# Tuning an antibody against HPr, one side chain at a time

The target was HPr, the phosphocarrier protein of the bacterial phosphotransferase system: MPMIKTTITISNRLGLHARPSAKLSKLAGSFPCDVFISNRNGRRINAKSIMGVMMLAAGVGSELEIETSGEREQEAMDALRALIDDKFGEGG

The starting binder was an antibody Fv, a pair of heavy and light variable domains: VH: QITLKESGPTLVKPTQTLTLTCTVSGFSLTKYDVNWIRQPPGKALEWLGVIEHDGATIYNAAFMSRLTITKDNSKNQVVLTMNNMDPVDTATYYCAREGGEEMWGYLVYWGQGTLVTVSS VL: DIQMTQSPSSLSASVGDRVTITCKASQDISLFLAWYQQKPGKAPKLLIYDARNRATGVPDRFSGSGYGTDFTFTISSLQPEDIATYFCQQVYNDRKTFGQGTKLEIK

In silico complex, binder last:
């Protein structure tokens, strides 16, 4: 099965604190495909786990690699990028 | 046995400042966010603002100029202050706690509300 | 601010009926939507979170669905105790706007 990878930058001022991490994991969990996120330290986590997302310790400006693989993988990637690019709905 | 209870004056005059206190029990204000919501009689719920566990505040833009939310973690109190009250501000005022973990953002525990009437 | 528009503003239905209420967001809010029930004289009660998840203790007849901008709340078989006003609320951003409400009456 083809897999999609893309690099994205955390742009919300507070980074992946509890609320955006919960939003990210909930959104990822709503898709049937596998979703993984890696930071530049080599940590690769299951994005459907809020604890996994929190372990990335990603602050503003952090670059992450998102992988989606499986059913609706493109739709999942598009949704995750939209959420992150919109700063998780935070005003800064 | 998480509870929130609103208290304060039930009648204020136009132009006066309203101060309402939400007294909480069964949880720590250092761990959970508390919101204020109001509802004019027979009308929709209107979100006013939130004070977060770390003390940060976010307000409804329509009320930013006259609304302040503060808290005292050790007294288990969250305080709403609204300046320059007008008869259109007559409403039932609620405080509500957000859920934690998978329930962040959602208003899970509500106070019973207190009706504040603004009239001469 | 994200505006939430509910339809209908009121309705009457008979016990046993299937009731559907819709909520439209002015922008994409993903799945971050709540439904509340408010009985006369009482504070609201959370029924549905994340568009489709029932809160603890909420009967199976209550359900929600939707994603993005269009959301639906359903009561599969209306009961007498379901007389209430129902509100949607977006929790996508920190300014958690409510819909205008839907008043439900039983014939």
């Amino acid at each position: 099965m083809p897999m999609i990878k893309t690099t994205i930058t955390i742009s919300n001022r507070l980074g992946l604190h509890a609320r955006p991490s919960a939003k990210l994991s909930k959104l990822a969990g709503s898709f049937p495909c596998d979703v993984f996120i890696s930071n530049r330290n080599g940590r690769r986590i299951n994005a459907k786990s809020i604890m996994g997302v929190m372990m990335l310790a990603a602050g503003v400006g952090s670059e992450l690699e998102i992988e989606t693989s499986g059913e609706r993988e493109q739709e999942a990637m598009d949704a995750l990028r939209a959420l992150i690019d919109d700063k998780f709905g935070e005003g800064g | 046995q998480i509870t929130l209870k609103e208290s304060g004056p039930t009648l204020v005059k136009p132009t006066q400042t309203l101060t309402l206190t939400c007294t909480v029990s069964g949880f720590s204000l250092t761990k959970y966010d508390v919101n204020w919501i109001r509802q004019p009689p027979g009308k929709a719920l209107e979100w006013l603002g939130v004070i977060e566990h770390d003390g940060a505040t976010i307000y409804n833009a329509a009320f930013m100029s006259r609304l302040t939310i503060t808290k005292d973690n050790s007294k288990n109190q969250v305080v709403l202050t609204m300046n320059n009250m007008d008869p259109v501000d007559t409403a039932t005022y609620y405080c509500a706690r957000e859920g934690g973990e998978e329930m962040w953002g959602y208003l899970v525990y509500w106070g019973q509300g207190t009706l504040v009437t603004v009239s001469s | 601010d994200i505006q939430m528009t509910q339809s209908p503003s009121s309705l009457s239905a008979s016990v046993g009926d299937r009731v559907t209420i819709t909520c439209k967001a002015s922008q994409d809010i993903s799945l971050f939507l709540a439904w509340y029930q408010q009985k006369p004289g009482k504070a609201p009660k959370l029924l549905i979170y994340d568009a489709r998840n029932r809160a603890t203790g909420v009967p199976d007849r209550f359900s929600g669905s939707g994603y993005g901008t269009d959301f639906t709340f359903t009561i599969s078989s209306l009961q007498p105790e379901d007389i209430a006003t129902y509100f949607c609320q977006q929790v996508y951003n920190d300014r958690k706007t409510f819909g205008q409400g839907t008043k439900l009456e039983i014939k």

The site lay mostly on HPr's helices, along Ala18 to Ser30 and Ala79 to Asp86, and extended into the loop holding Phe88 and Gly89. It mixed the positive charges of Arg19, Lys23 and Lys26 with nonpolar residues such as Leu27 and Leu83.

Antibody residues are labelled heavy or light here, and numbering runs sequentially along each chain. Each trial made one swap in the working design, meaning the best variant up to that point. All structures and binding effects were computed, and it would take experiments to confirm them.

## The light chain beside HPr Lys26 and Ser30

Trial 1 made light L31P, replacing a leucine that only grazed HPr Lys26, Leu27 and Ser30. The change seemed to hurt predicted binding badly, and the antibody could no longer be placed reliably on HPr. Proline restricts the backbone, so it may have distorted the first light-chain loop as well as removing leucine's nonpolar reach.

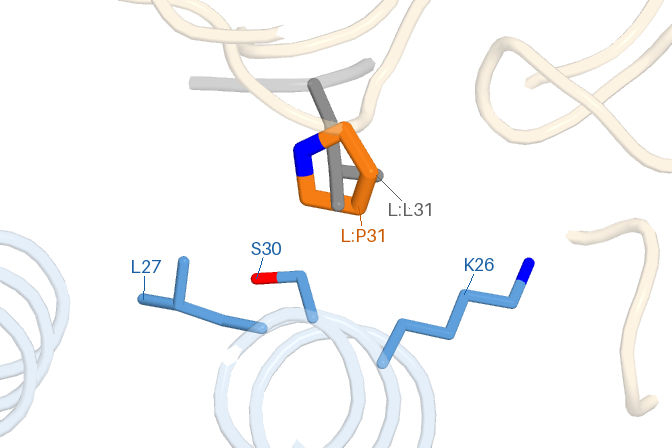
Light L31P is shown with the old side chain in gray, the new one in orange, and HPr Lys26, Leu27 and Ser30 in blue. Only one of the repeated predictions is pictured each time, with dashes for its possible hydrogen bonds; only those that persist from model to model count as bonds in the text.

Light Asp50 lay against HPr Lys26 and formed a salt bridge with it, a close pairing of opposite charges. Trial 2 tried light D50I. What this did to modelled binding was reduce it sharply, leaving no trustworthy arrangement of the complex. Isoleucine offers a lysine no countercharge, which probably mattered.

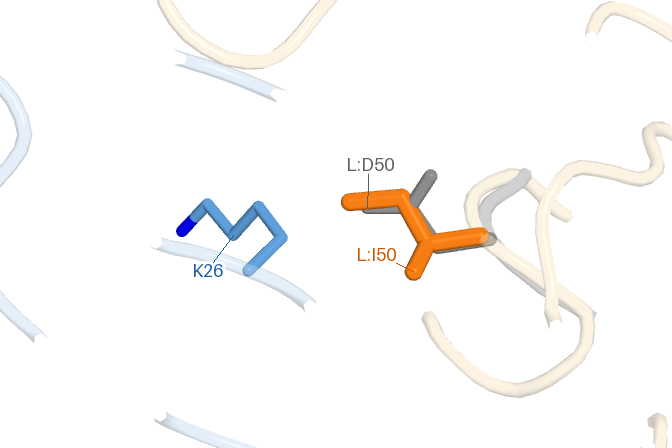
Light D50I is shown beside HPr Lys26.

Trial 3 returned to light Leu31, at the fringe of HPr Lys26, Leu27 and Ser30, with L31K. Carrying it, the antibody was predicted to bind far more weakly than the working design. Its position on HPr was uncertain, but a charged side chain may have been a poor substitute for a nonpolar one here.

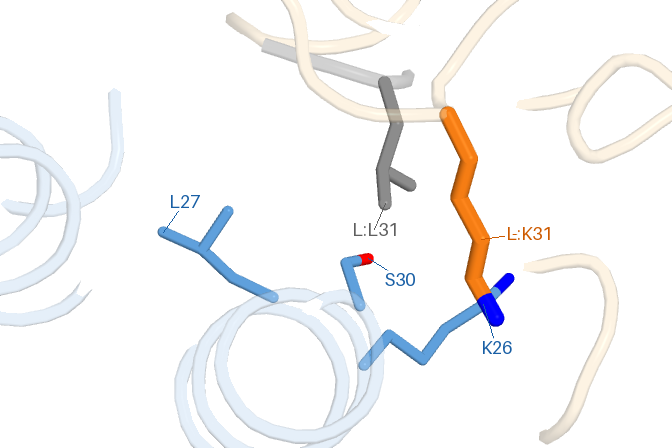
Light L31K is shown with HPr Lys26, Leu27 and Ser30.

In trial 4, light R52K replaced an arginine that just brushed HPr Ser30. The swap seemed to do essentially nothing to predicted binding and was not kept. The lysine made no lasting contact with HPr, and there had apparently been little to lose.

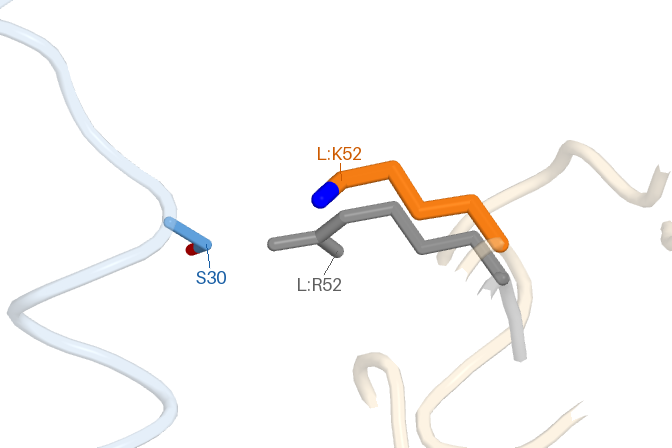
Light R52K is shown near HPr Ser30.

## The heavy chain at HPr Arg19

Trial 5 made heavy W104D in the third heavy-chain loop, where the tryptophan rested against HPr Arg19. Its effect on computed binding was a large improvement, and it entered the working design.

The new aspartate formed a salt bridge with HPr Arg19. Heavy Glu98 gave up its own bridge to that arginine, while light Lys96 no longer held a positive charge close to it. The gain may have come from removing a bulky ring and letting the groups around the arginine settle more comfortably. This swap alone could not separate the effect of size from that of charge.

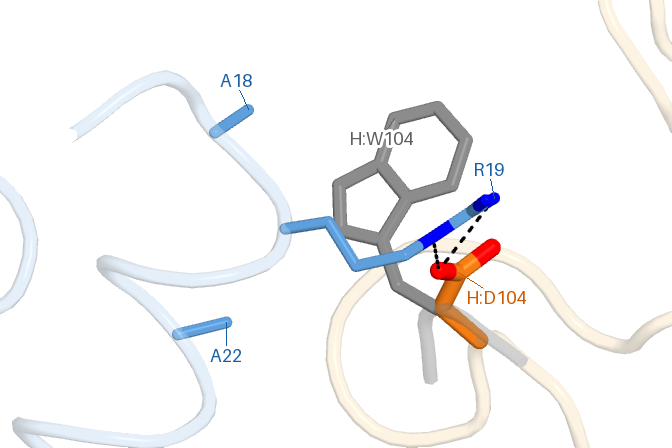
Heavy W104D is shown with HPr Ala18, Arg19 and Ala22.

## Across the light-chain loops

Light Tyr92 packed against HPr Leu83, Asp86 and Gly89, hydrogen-bonded to Asp86, and used its backbone to bond with Lys23. Trial 6 made light Y92W. With it, the antibody was expected to bind much less well than the working design.

Tryptophan kept the hydrogen bonds, but its packing shifted to HPr Ala82 and Leu83, and heavy Glu98 regained its bridge to HPr Arg19. The larger ring probably fitted poorly against the surface around HPr Asp86 and Gly89.

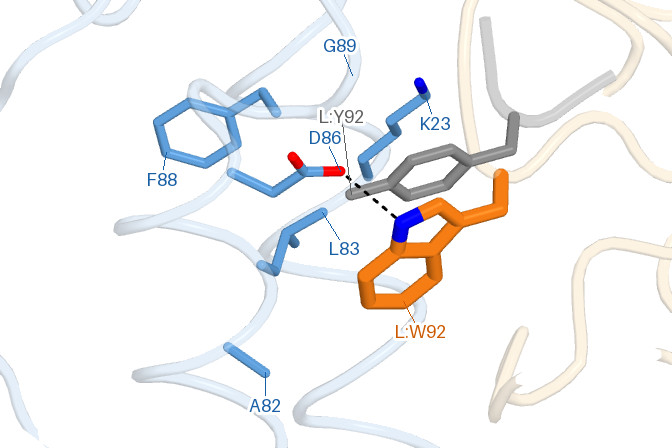
Light Y92W is shown with HPr Lys23, Ala82, Leu83, Asp86, Phe88 and Gly89.

Trial 7, light D50G, removed the side chain that paired with HPr Lys26. The change seemed to damage predicted binding severely, and no dependable bound structure emerged. Since tiny glycine and bulky isoleucine fared alike, the missing negative charge was the likeliest common cause.

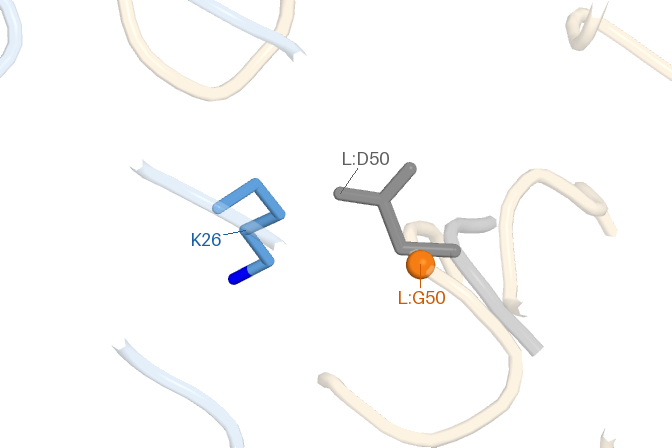
Light D50G is shown beside HPr Lys26.

Trial 8 tried light Y92I, replacing the ring that lay across HPr Leu83, Asp86 and Gly89. The result was a steep drop in modelled binding. Only the backbone hydrogen bond to HPr Lys23 survived at this position, and a renewed bridge from heavy Glu98 to HPr Arg19 did not compensate. Isoleucine presumably lacked both the reach and the polar tip needed here.

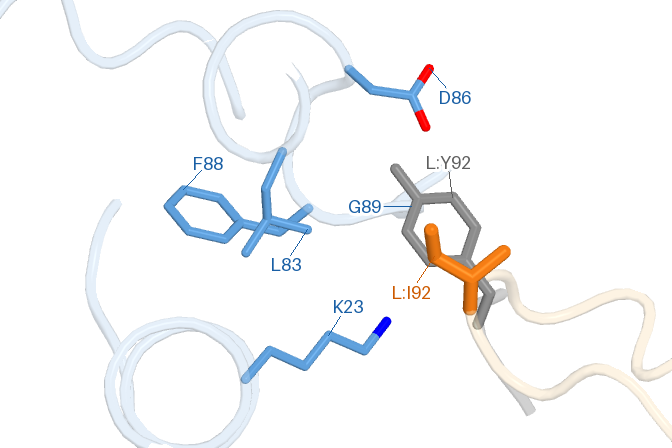
Light Y92I is shown with HPr Lys23, Leu83, Asp86, Phe88 and Gly89.

Light Asn53 had no consistent contact with HPr, and trial 9 swapped it through N53K. Carrying the lysine, the antibody was about unchanged in predicted binding, so the asparagine stayed. The new side chain found no partner on HPr either. Heavy Glu98 again bridged to HPr Arg19, with no evident benefit.

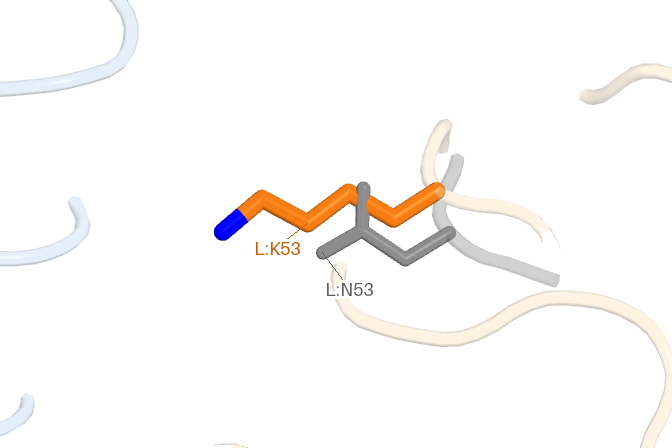
Light N53K is shown with no HPr residue close enough to draw.

Trial 10, light F32W, enlarged a ring that sat against HPr Lys23 and Lys26. The swap seemed to hurt computed binding. Tryptophan kept those contacts and also reached HPr Leu83, so the contacts alone did not explain the loss. The extra bulk may have strained the fit.

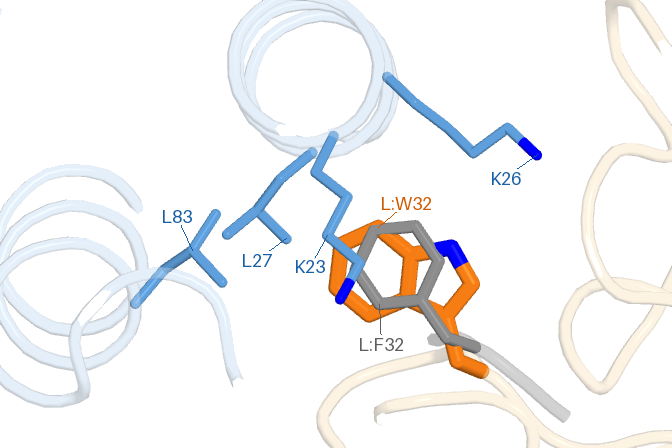
Light F32W is shown with HPr Lys23, Lys26, Leu27 and Leu83.

## The third heavy-chain loop

Trial 11 made heavy E101I, replacing a glutamate that had no stable contact with HPr. What this did to predicted binding was improve it, and it joined heavy W104D in the working design.

The isoleucine settled against HPr Ala18 and Ala22. Heavy Asp104 now packed against HPr Arg19 as well as pairing with it, while light Asp94 lost its bridge to that arginine. Alanines on neighboring helical turns present a small nonpolar patch, which likely suited isoleucine better than a charged side chain.

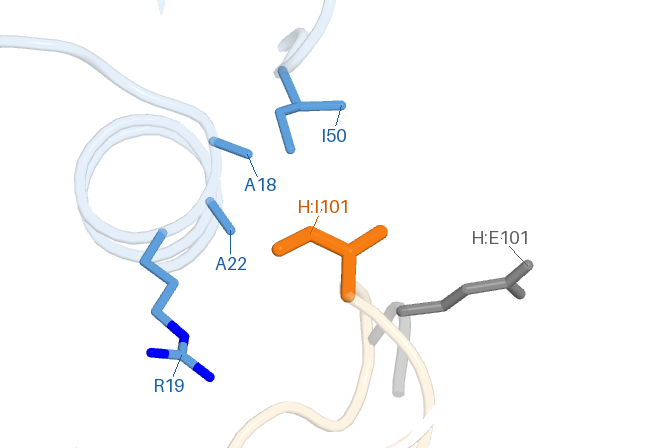
Heavy E101I is shown with HPr Ala18, Arg19, Ala22 and Ile50.

## The light chain along HPr Lys23 and Leu27

In the updated working design, light Leu31 packed against HPr Leu27. Trial 12 made light L31D. With this swap, the antibody was greatly impaired in modelled binding and had no well-defined placement on HPr. Aspartate is costly to pull out of water, and a neighboring leucine would probably offer it little in return.

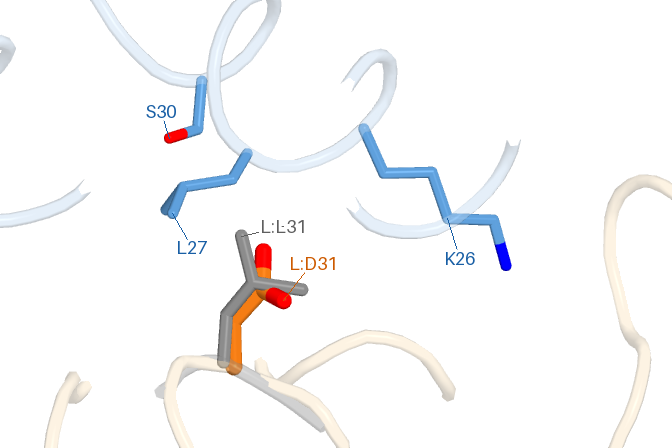
Light L31D is laid onto the earlier design's pose, with HPr Lys26, Leu27 and Ser30.

Trial 13, light F32D, put an acid in place of the ring lying against HPr Lys23 and Lys26. The change seemed to cost a great deal of predicted affinity.

The aspartate did form a salt bridge with HPr Lys23, but the ring's packing vanished and the wider interface shifted. Heavy Asp33 and Glu52 lost their bridges to HPr Arg19, and heavy Ile101 left HPr Ala22. Meanwhile, light Tyr67 picked up HPr Phe31 and Glu75, and light Asp94 regained HPr Arg19. Lysines have long hydrocarbon stems, and covering them with a ring apparently mattered more here than pairing with a charged tip.

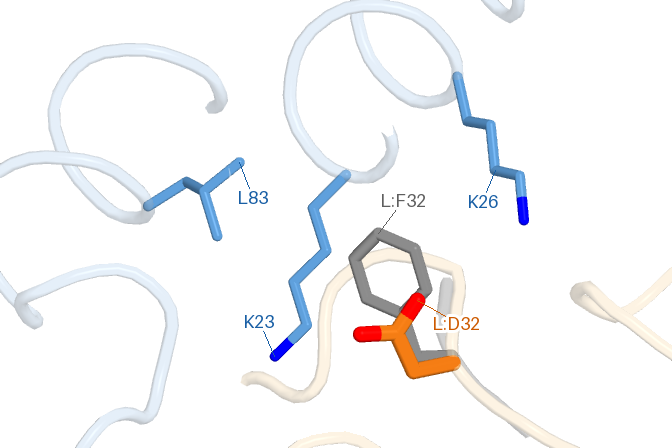
Light F32D is shown with HPr Lys23, Lys26 and Leu83.

Trial 14 made light Y92N at the tyrosine spanning HPr Leu83, Asp86 and Gly89. Its effect was to reduce computed binding drastically. Asparagine retained only the backbone bond to HPr Lys23, while light Asn93 gained contact with HPr Gly89 and heavy Ile101 lost HPr Ala22. Taken with tryptophan and isoleucine, this suggested that the position needed tyrosine's particular combination of length, flat ring and hydroxyl.

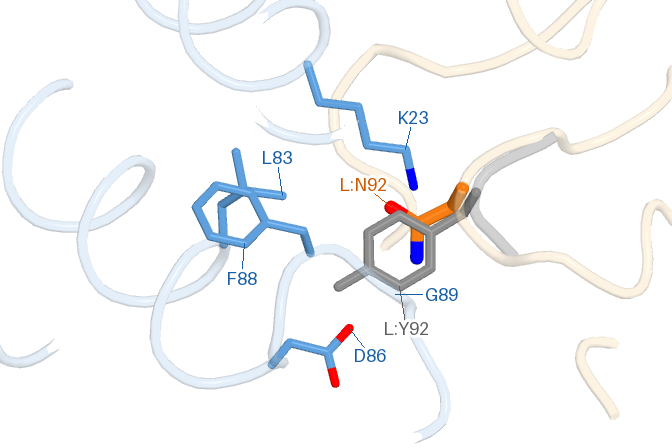
Light Y92N is shown with HPr Lys23, Leu83, Asp86, Phe88 and Gly89.

In trial 15, light L31E replaced the leucine touching HPr Leu27 with glutamate. Carrying it, the antibody was predicted to bind far worse, and the complex could not be modelled with confidence. Proline and charges of both signs had now fared badly here, which pointed to a need for a nonpolar side chain that leaves the backbone undisturbed.

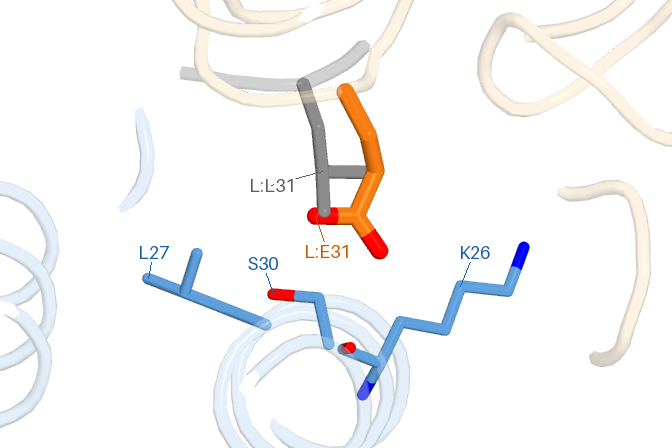
Light L31E is shown with HPr Lys26, Leu27 and Ser30.

## Around HPr Arg19 and Leu27

Heavy Glu52 formed a salt bridge with HPr Arg19, and trial 16 changed it through E52Y. The swap seemed to weaken predicted binding greatly. The tyrosine leaned against the arginine, and light Asn93 gained contact with HPr Gly89, but the charge pair was gone. An aromatic ring was apparently no substitute for an acid at this position.

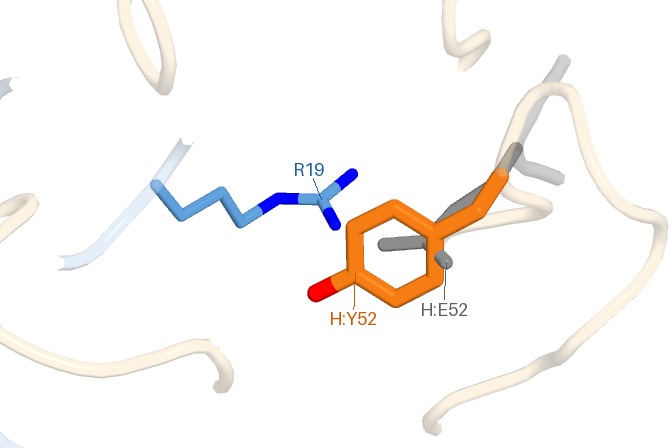
Heavy E52Y is shown beside HPr Arg19.

Trial 17 made light S30F, replacing a serine that only skimmed HPr Leu27. The effect on modelled binding was an improvement, and the swap was carried into the working design.

The phenylalanine lay across HPr Leu27, Ala82 and Leu83. Nearby, light Tyr92 added a hydrogen bond to the backbone of HPr Gly89, and light Asn93 packed against the same glycine. The ring probably helped by covering a nonpolar patch between helices that serine was too small and polar to use.

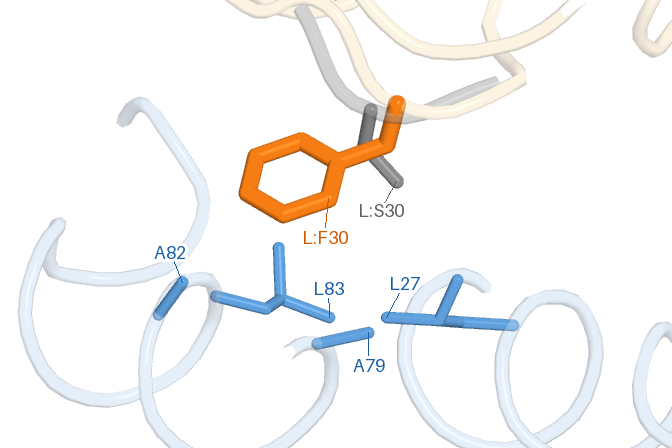
Light S30F is shown with HPr Leu27, Ala79, Ala82 and Leu83.

Trial 18 tried heavy D104L, replacing the aspartate that both touched and charge-paired with HPr Arg19. With leucine there, the antibody was essentially unchanged in predicted binding, and the aspartate was retained.

Leucine packed against HPr Ala18 and Arg19, and heavy Glu98 resumed its bridge to the arginine. Heavy Ile101 moved from HPr Ala18 and Ala22 to Ile50, and light Tyr92 added packing against HPr Lys23. A charge at heavy position 104 thus seemed dispensable, perhaps because heavy Glu98 could stand in. The earlier gain may have owed much to simply removing tryptophan.

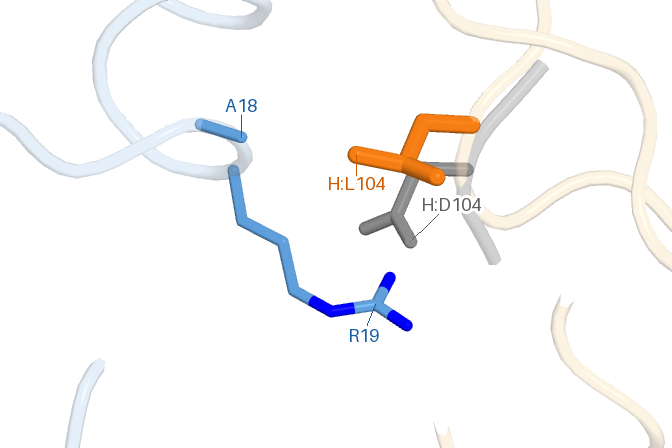
Heavy D104L is shown with HPr Ala18 and Arg19.

## The whole interface

The best design of the series carried heavy W104D, heavy E101I and light S30F. It had a confidently modelled interface and was predicted to bind far better than the starting antibody.

Its sequence was: VH: QITLKESGPTLVKPTQTLTLTCTVSGFSLTKYDVNWIRQPPGKALEWLGVIEHDGATIYNAAFMSRLTITKDNSKNQVVLTMNNMDPVDTATYYCAREGGIEMDGYLVYWGQGTLVTVSS VL: DIQMTQSPSSLSASVGDRVTITCKASQDIFLFLAWYQQKPGKAPKLLIYDARNRATGVPDRFSGSGYGTDFTFTISSLQPEDIATYFCQQVYNDRKTFGQGTKLEIK

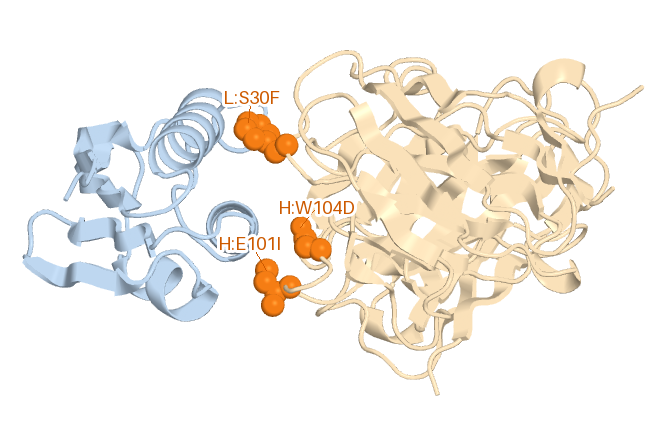
The whole final complex is shown with HPr in pale blue, the antibody in pale orange, and the side chains that differ from the start as orange spheres.

The predictions favored acids placed to meet particular positive charges on HPr. Heavy Asp33, Glu52 and Asp104 surrounded HPr Arg19, and light Asp50 paired with HPr Lys26. Heavy Glu52 and light Asp50 were very costly to replace, while heavy Asp33 was never varied. Heavy position 104 did about equally well with aspartate or leucine, both smaller than the original tryptophan.

Around those charges, the predictions favored nonpolar side chains of a fitting size: isoleucine at heavy 101 over HPr Ala18 and Ala22, phenylalanine at light 30 over HPr Leu27, Ala82 and Leu83, and leucine at light 31 beside HPr Leu27. They also preferred phenylalanine at light 32 along HPr Lys23 and Lys26, and tyrosine at light 92 reaching HPr Asp86 and Gly89. The swaps at light 52 and 53, on the margin of the site, made little difference.

By the same predictions, the things to avoid were proline or a charge at light 31, loss of the acid at light 50 or heavy 52, tryptophan at light 32, light 92 or heavy 104, and a smaller, ringless side chain at light 32 or 92, even one that offered a new salt bridge.